Client: The target is a HigA family addiction module antitoxin from Kingella.

Target sequence: MNSLLSAEPIHAGVILKSELAARGWTQNDLADIINRPPKTINQIITGKMGITADTAMQLSYALGISAETWLNLQSRYQLSLLAAESDKYADELHAFWATKCTISNGA

Starting nanobody: EVQLVESGGGLVQPGGSLTLSCAASGFTFSSYTMAWYRQAPGKKRELVAYIFLSGYTDYMDSVKGRFTISRDNAKNSVYLQMNSLRAEDTAVYYCAKDSGGGGGGGDGGFDYWGQGTLVTVSS

Backbone model:
């Protein structure tokens, strides 16, 4: 079921929603603060749109969470979605290399 | 002025535990993300854990399950509970505040580090 991924990353939009709630802000409030369409904020929160560098900068001014932190949260989540597939390919490569090393050593 | 004062470091055996504390002043503590960083000799400073206003926490992979960050907004303090300590955890630990503005200020978007507290894990 799980290889016990080191983290249980969540989509940055879920975190953004929680940070707005902690401040008592609506999505429309944030949209007004950073001068973006409310639809854009909604799409980020629901996971339908990623956080661009420009949006991360705007969020940093509004929320006191740096742009780098936002982008790192997003990257970590995206990589977590691919972790199981990457492990499979790594196992196949390790098996291939083990075969090559055995042939060389068995001269 | 922003001040962060770390304490609780020391010498500990592998498998042992320590609790680090950071006392904060000079800013509205409850409005900012707080973090712990560490720096081993000859290594880059690295983010260990952070905690958001909402209570969301995250950890570097190597400490997850062993370390717990927490905060007490009434005491303007942030803590790092370190369990199952290993030799590679040896470092100076720093408390940090998220810069909050205009993109990445300081190391990894955090700035305003304290003096640090040394943790040595050695048999």
């Amino acid at each position: 079921m799980n290889s016990l991924l080191s983290a249980e990353p969540i989509h940055a939009g879920v975190i953004l929603k929680s940070e707005l709630a902690a401040r008592g802000w609506t999505q429309n409030d944030l949209a007004d603060i950073i001068n973006r369409p409310p639809k854009t904020i909604n799409q980020i929160i629901t996971g339908k749109m990623g956080i661009t560098a420009d949006t991360a900068m705007q969020l940093s001014y509004a929320l006191g969470i740096s742009a780098e932190t936002w982008l790192n949260l997003q990257s970590r989540y995206q990589l977590s979605l691919l972790a199981a597939e990457s492990d499979k390919y790594a196992d196949e490569l390790h098996a291939f290399w083990a075969t090559k090393c055995t042939i060389s050593n068995g001269a | 002025e922003v001040q962060l004062v770390e304490s609780g470091g020391g010498l500990v055996q592998p498998g042992g535990s320590l609790t680090l504390s950071c006392a904060a002043s000079g800013f509205t503590f409850s409005s900012y993300t707080m973090a712990w960083y560490r720096q081993a000799p000859g290594k880059k400073r690295e983010l260990v854990a952070y905690i958001f206003l909402s209570g969301y926490t995250d950890y570097m992979d190597s400490v997850k399950g062993r370390f717990t960050i927490s905060r007490d907004n009434a005491k303007n303090s942030v803590y790092l509970q370190m369990n199952s300590l290993r030799a590679e955890d040896t470092a100076v630990y720093y408390c940090a505040k998220d810069s909050g503005g205009g993109g990445g200020g300081g190391d990894g978007g955090f700035d305003y580090w304290g003096q640090g507290t040394l943790v040595t894990v050695s048999s």

Consultant: Every structure and binding outcome here is computed rather than measured.

Client: Numbering each chain sequentially, would changing nanobody serine 54 to glutamate, serine 99 to aspartate and glycine 103 to glutamate give me a better binder?

Consultant: No, a far worse one is predicted. Ser54 hydrogen-bonds to target Glu19, so a glutamate there might be repelled. The variant has no reliable pose, however, and no single replacement can be blamed.

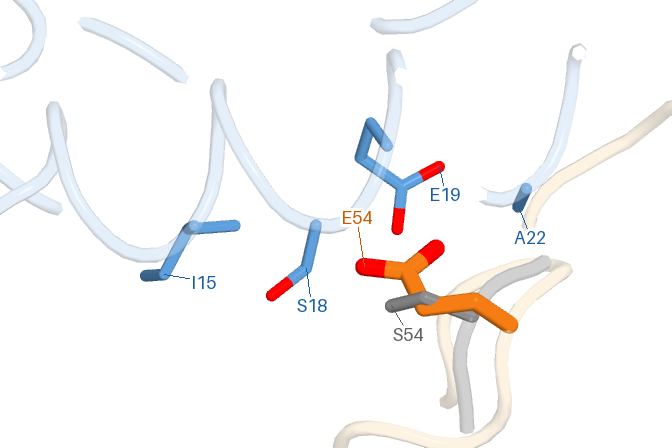
Serine 54 (gray) to glutamate (orange), overlaid on the earlier pose, with target Ile15, Ser18, Glu19 and Ala22 (blue). Each close-up shows one of several predicted models, with close polar atoms joined by dashes; the description keeps to bonds found in a majority of the models.

Client: Is binding preserved, improved or reduced following glycine 101 to alanine?

Consultant: Improved, in the prediction, making this the current lead. In CDR3, Gly101 only grazes target Ser60 and Tyr61, whereas alanine rests against Tyr61. Its methyl group probably supplies useful nonpolar contact.

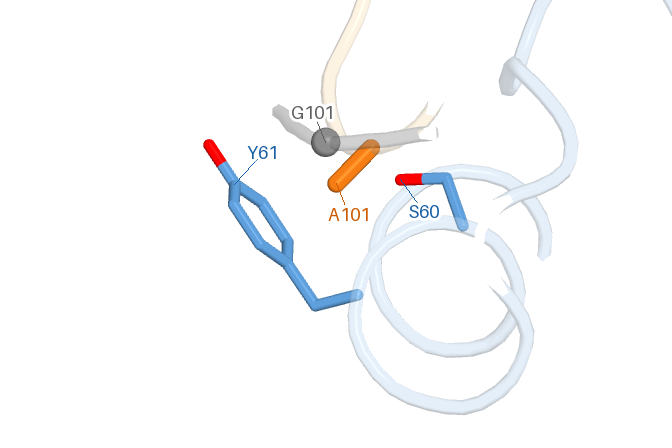
Glycine 101 to alanine, with target Ser60 and Tyr61.

Client: What would you expect aspartate 58 to serine to do to binding?

Consultant: Probably strengthen it, so it joins the lead. This CDR2 position gives up a salt bridge to target Arg76, and serine merely brushes that residue and Leu73. Binder Ser54 gains packing against target Ser18, but the contacts don't clearly explain the improvement.

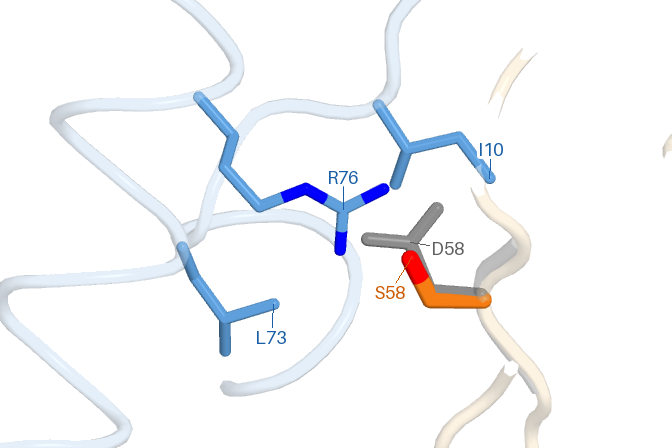
Aspartate 58 to serine, with target Ile10, Leu73 and Arg76.

Client: Would ordering serine 99 to alanine give me a better binder?

Consultant: No, an equivalent one is predicted, and the lead stands. Either CDR3 residue hardly reaches target Ser66, so the hydroxyl seems dispensable.

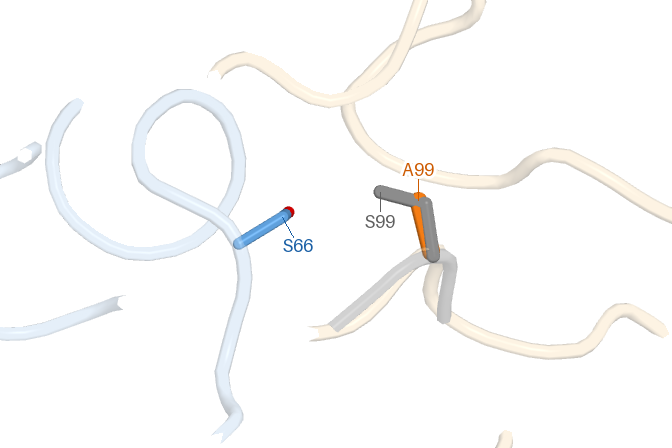
Serine 99 to alanine, with target Ser66.

Client: Is binding preserved, improved or reduced following tyrosine 56 to phenylalanine?

Consultant: Preserved, as modelled, leaving the lead unchanged. Both rings lie against target Ile10, Val14, Ile15 and Ser18, a largely nonpolar patch that apparently has little use for tyrosine's hydroxyl.

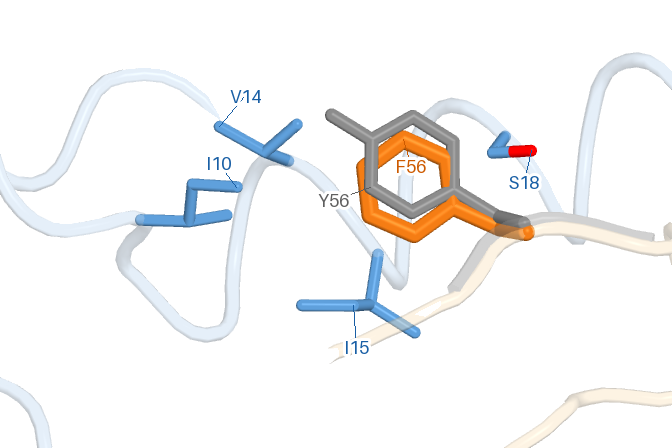
Tyrosine 56 to phenylalanine, with target Ile10, Val14, Ile15 and Ser18.

Client: What should glycine 102 to glutamate, glycine 105 to aspartate and glycine 109 to histidine do to binding?

Consultant: Probably weaken it greatly, so none is kept. Position 102 loses its backbone hydrogen bonds to target Ser60 and Ala67, position 105 loses its faint contact with target Glu68, and His109 remains marginal. Binder Gly100 also loses its bond to target Ser66. The loop may need glycine's flexibility, though this round cannot separate the replacements.

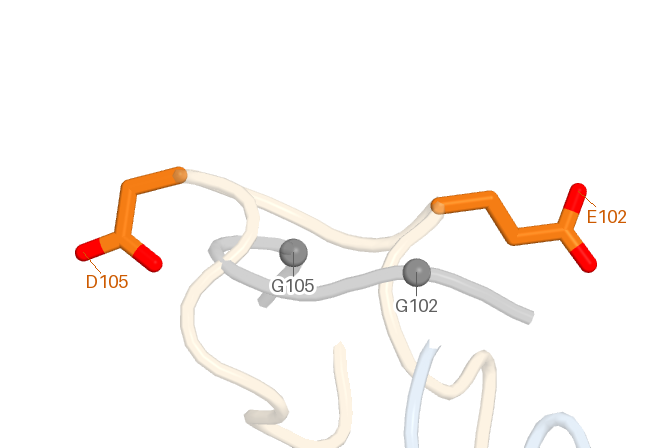
Glycine 102 to glutamate and glycine 105 to aspartate, with the old binder overlaid on the new pose.

Client: Would returning alanine 101 to glycine give me a better binder?

Consultant: No, a far worse one is predicted, so alanine stays. Packing against target Tyr61 fades, and binder Tyr56 loses target Val14 and Ser18. One methyl group may help seat CDR2 as well as its own loop.

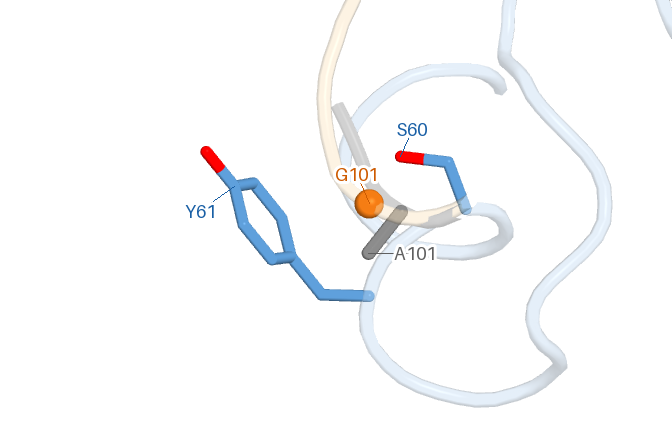
Alanine 101 to glycine, with target Ser60 and Tyr61.

Client: Is binding preserved, improved or reduced following glycine 108 to lysine?

Consultant: Preserved, by prediction, and the lead keeps glycine. A backbone hydrogen bond to target Asn72 disappears, and lysine only skims target Glu68, forming no salt bridge despite their opposite charges.

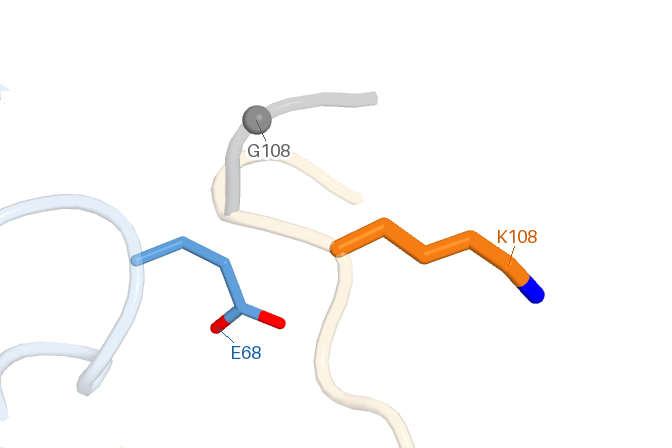
Glycine 108 to lysine near target Glu68, with the old binder overlaid on the new pose.

Client: What would you expect glycine 108 to tyrosine to do to binding?

Consultant: Probably nothing, so the lead is unchanged. The backbone bond to target Asn72 survives, and the ring adds no contact. This position appears to tolerate bulk without benefiting.

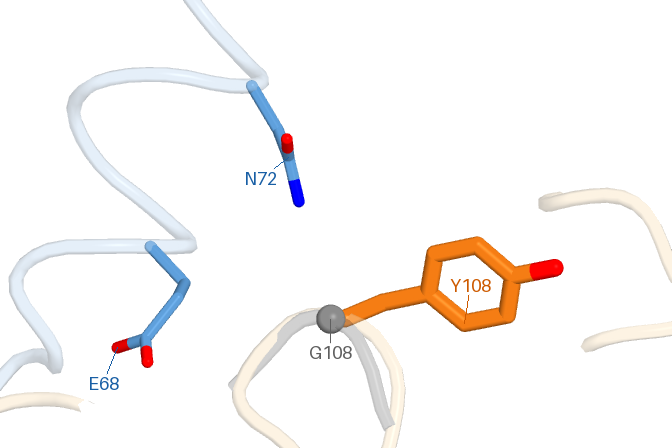
Glycine 108 to tyrosine, with target Glu68 and Asn72.

Client: Would ordering threonine 33 to valine, tyrosine 56 to phenylalanine and serine 58 to threonine give me a better binder?

Consultant: Yes, a better one is predicted, and all three enter the current lead. Val33 in CDR1 settles against target Ile65, which threonine scarcely reaches. Thr58 picks up target Ile15, while Phe56 keeps the ring's contacts. Since Phe56 alone is neutral, added nonpolar packing at 33, 58 or both is the likely explanation.

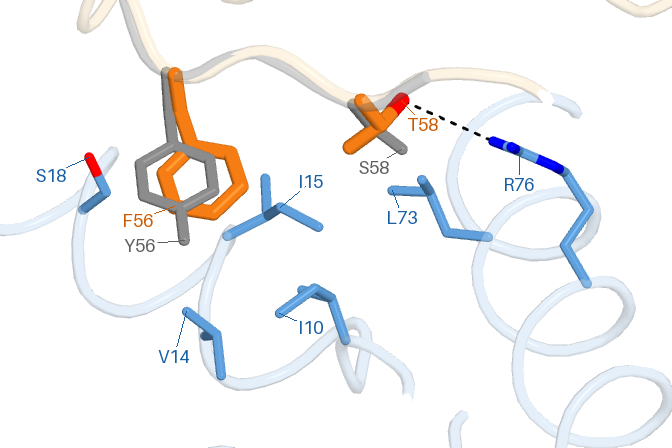
Tyrosine 56 to phenylalanine and serine 58 to threonine, with target Ile10, Val14, Ile15, Ser18, Leu73 and Arg76.

Client: Is binding preserved, improved or reduced following serine 54 to isoleucine?

Consultant: Sharply reduced, in the prediction, so serine stays. Ser54 hydrogen-bonds to target Ser18 and Glu19, also holding Glu19 through its backbone. Isoleucine trades all that for contact with target Ala22. This polar spot seems to need a small hydrogen-bonding side chain.

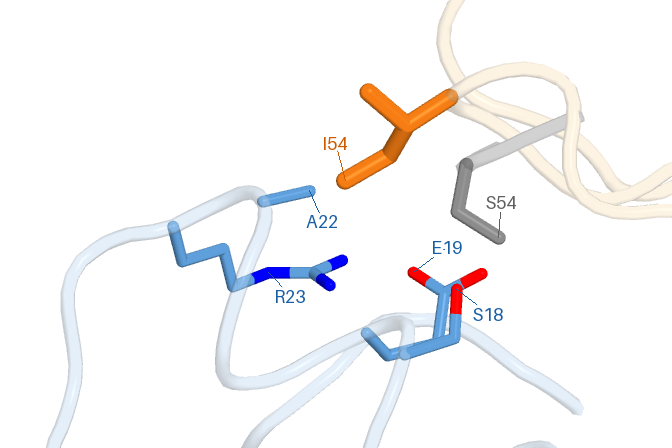
Serine 54 to isoleucine, with target Ser18, Glu19, Ala22 and Arg23.

Client: What should glycine 100 to asparagine do to binding, if anything?

Consultant: I expect it to weaken binding, so glycine remains. Asparagine touches target Gly64, but two bonds between backbones vanish: binder 100 to target Ser66, and binder 102 to target Ala67. A side chain may stop the loop from lying close enough.

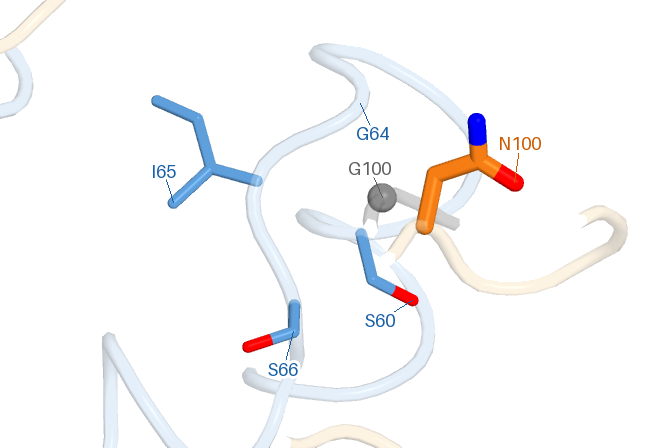
Glycine 100 to asparagine, with target Ser60, Gly64, Ile65 and Ser66.

Client: Would phenylalanine 56 to glutamate, threonine 58 to valine and glycine 105 to tyrosine give me a better binder?

Consultant: No, an equivalent one is predicted, and none is adopted. Glu56 loses target Ile10 and Val14 but hydrogen-bonds to Ser18, as binder Ser54 loses its own bond there. Val58 adds target Leu73, and Tyr105 stays peripheral. Gains and losses may cancel.

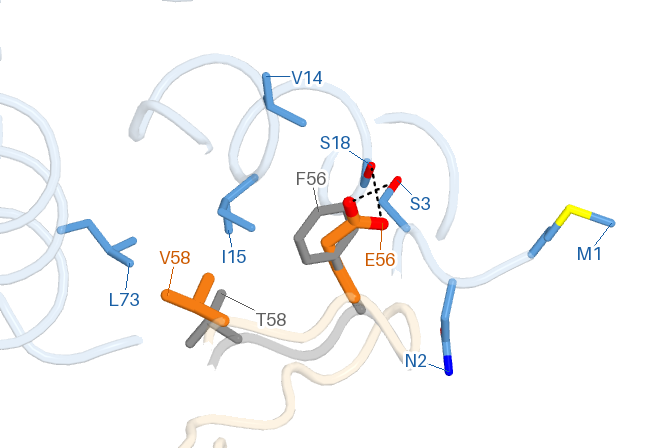
Phenylalanine 56 to glutamate and threonine 58 to valine, with target residues including Val14, Ile15, Ser18 and Leu73.

Client: Is binding preserved, improved or reduced following tyrosine 50 to leucine?

Consultant: Preserved, as computed, and the lead keeps tyrosine. Tyr50 lies against target Thr69 and Leu73 and hydrogen-bonds to Asn72, while leucine just grazes Leu73. The contacts don't explain why that loss is tolerated.

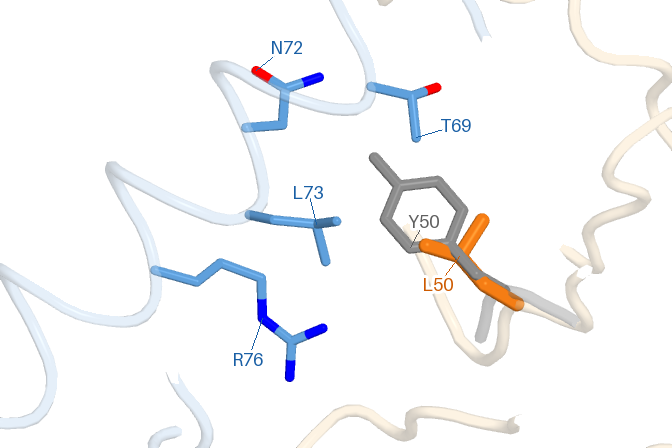
Tyrosine 50 to leucine, with target Thr69, Asn72, Leu73 and Arg76.

Client: What would you expect glycine 109 to arginine to do to binding?

Consultant: Probably weaken it, so it is dropped. Glycine brushes target Ser66 and Glu68, whereas arginine finds no lasting partner. Binder Gly102 and Gly104 lose backbone bonds to target Ala67 and Glu68, respectively, suggesting a disturbed loop.

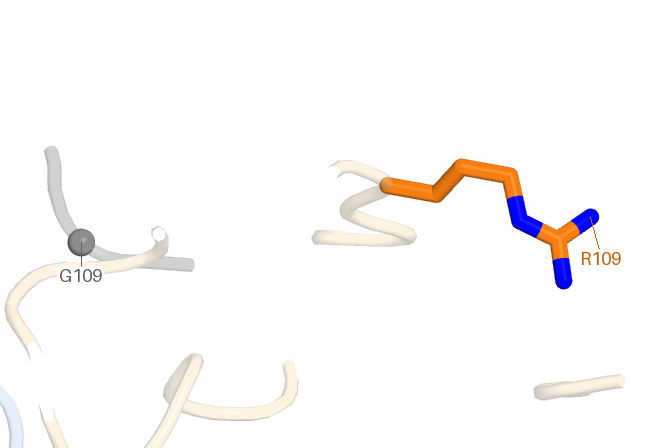
Glycine 109 to arginine, with the old binder overlaid on the new pose.

Client: Would ordering serine 54 to asparagine, aspartate 98 to tyrosine and glycine 109 to histidine give me a better binder?

Consultant: No, a far worse one is predicted, with no dependable pose. In the lead, Ser54 hydrogen-bonds to target Ser18 and Glu19, and Asp98 to target Ser66 and Thr69. Larger residues could disrupt both networks, but their separate effects are unknown.

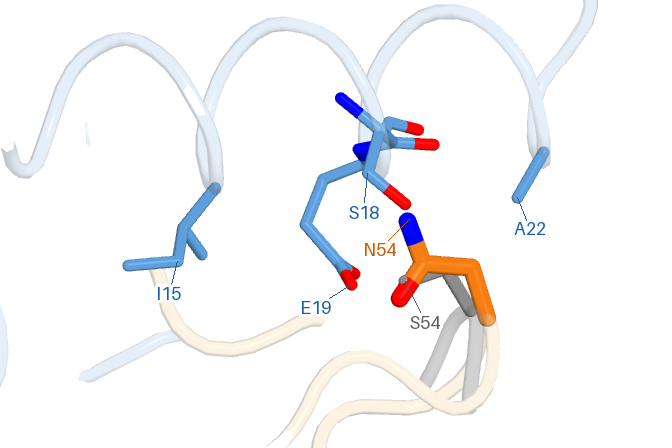
Serine 54 to asparagine, overlaid on the earlier pose, with target Ile15, Ser18, Glu19 and Ala22.

Client: Which design is best overall?

Consultant: The current lead, with Val33, Phe56, Thr58 and Ala101. It is predicted to bind far better than the start, with a confidently modelled interface.

Final sequence: EVQLVESGGGLVQPGGSLTLSCAASGFTFSSYVMAWYRQAPGKKRELVAYIFLSGFTTYMDSVKGRFTISRDNAKNSVYLQMNSLRAEDTAVYYCAKDSGAGGGGGDGGFDYWGQGTLVTVSS

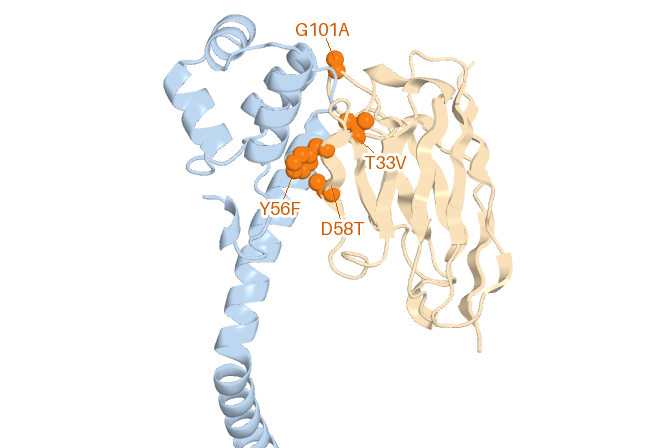
The final complex, with the target pale blue, the binder pale orange and side chains that differ from the start as orange spheres.

Client: What does this target want from a binder?

Consultant: The predictions favor nonpolar packing, with alanine at binder 101 against target Tyr61 and, in combination, Val33 against target Ile65 and Thr58 against target Ile15. Binder Phe52 covers target Ile15, Thr69 and Leu73, though it is never varied. Either tyrosine or phenylalanine suits position 56.

They also favor compact polar anchors: Ser54 for target Ser18 and Glu19, and probably Asp98 for target Ser66 and Thr69. CDR3 does best with glycine at 100, 109 and probably 102, apparently letting its backbone bond along target Ser66 to Glu68. Avoid bulk at those glycines or at 54, and avoid removing the methyl at 101. Binder positions 50, 99 and 108 look more forgiving.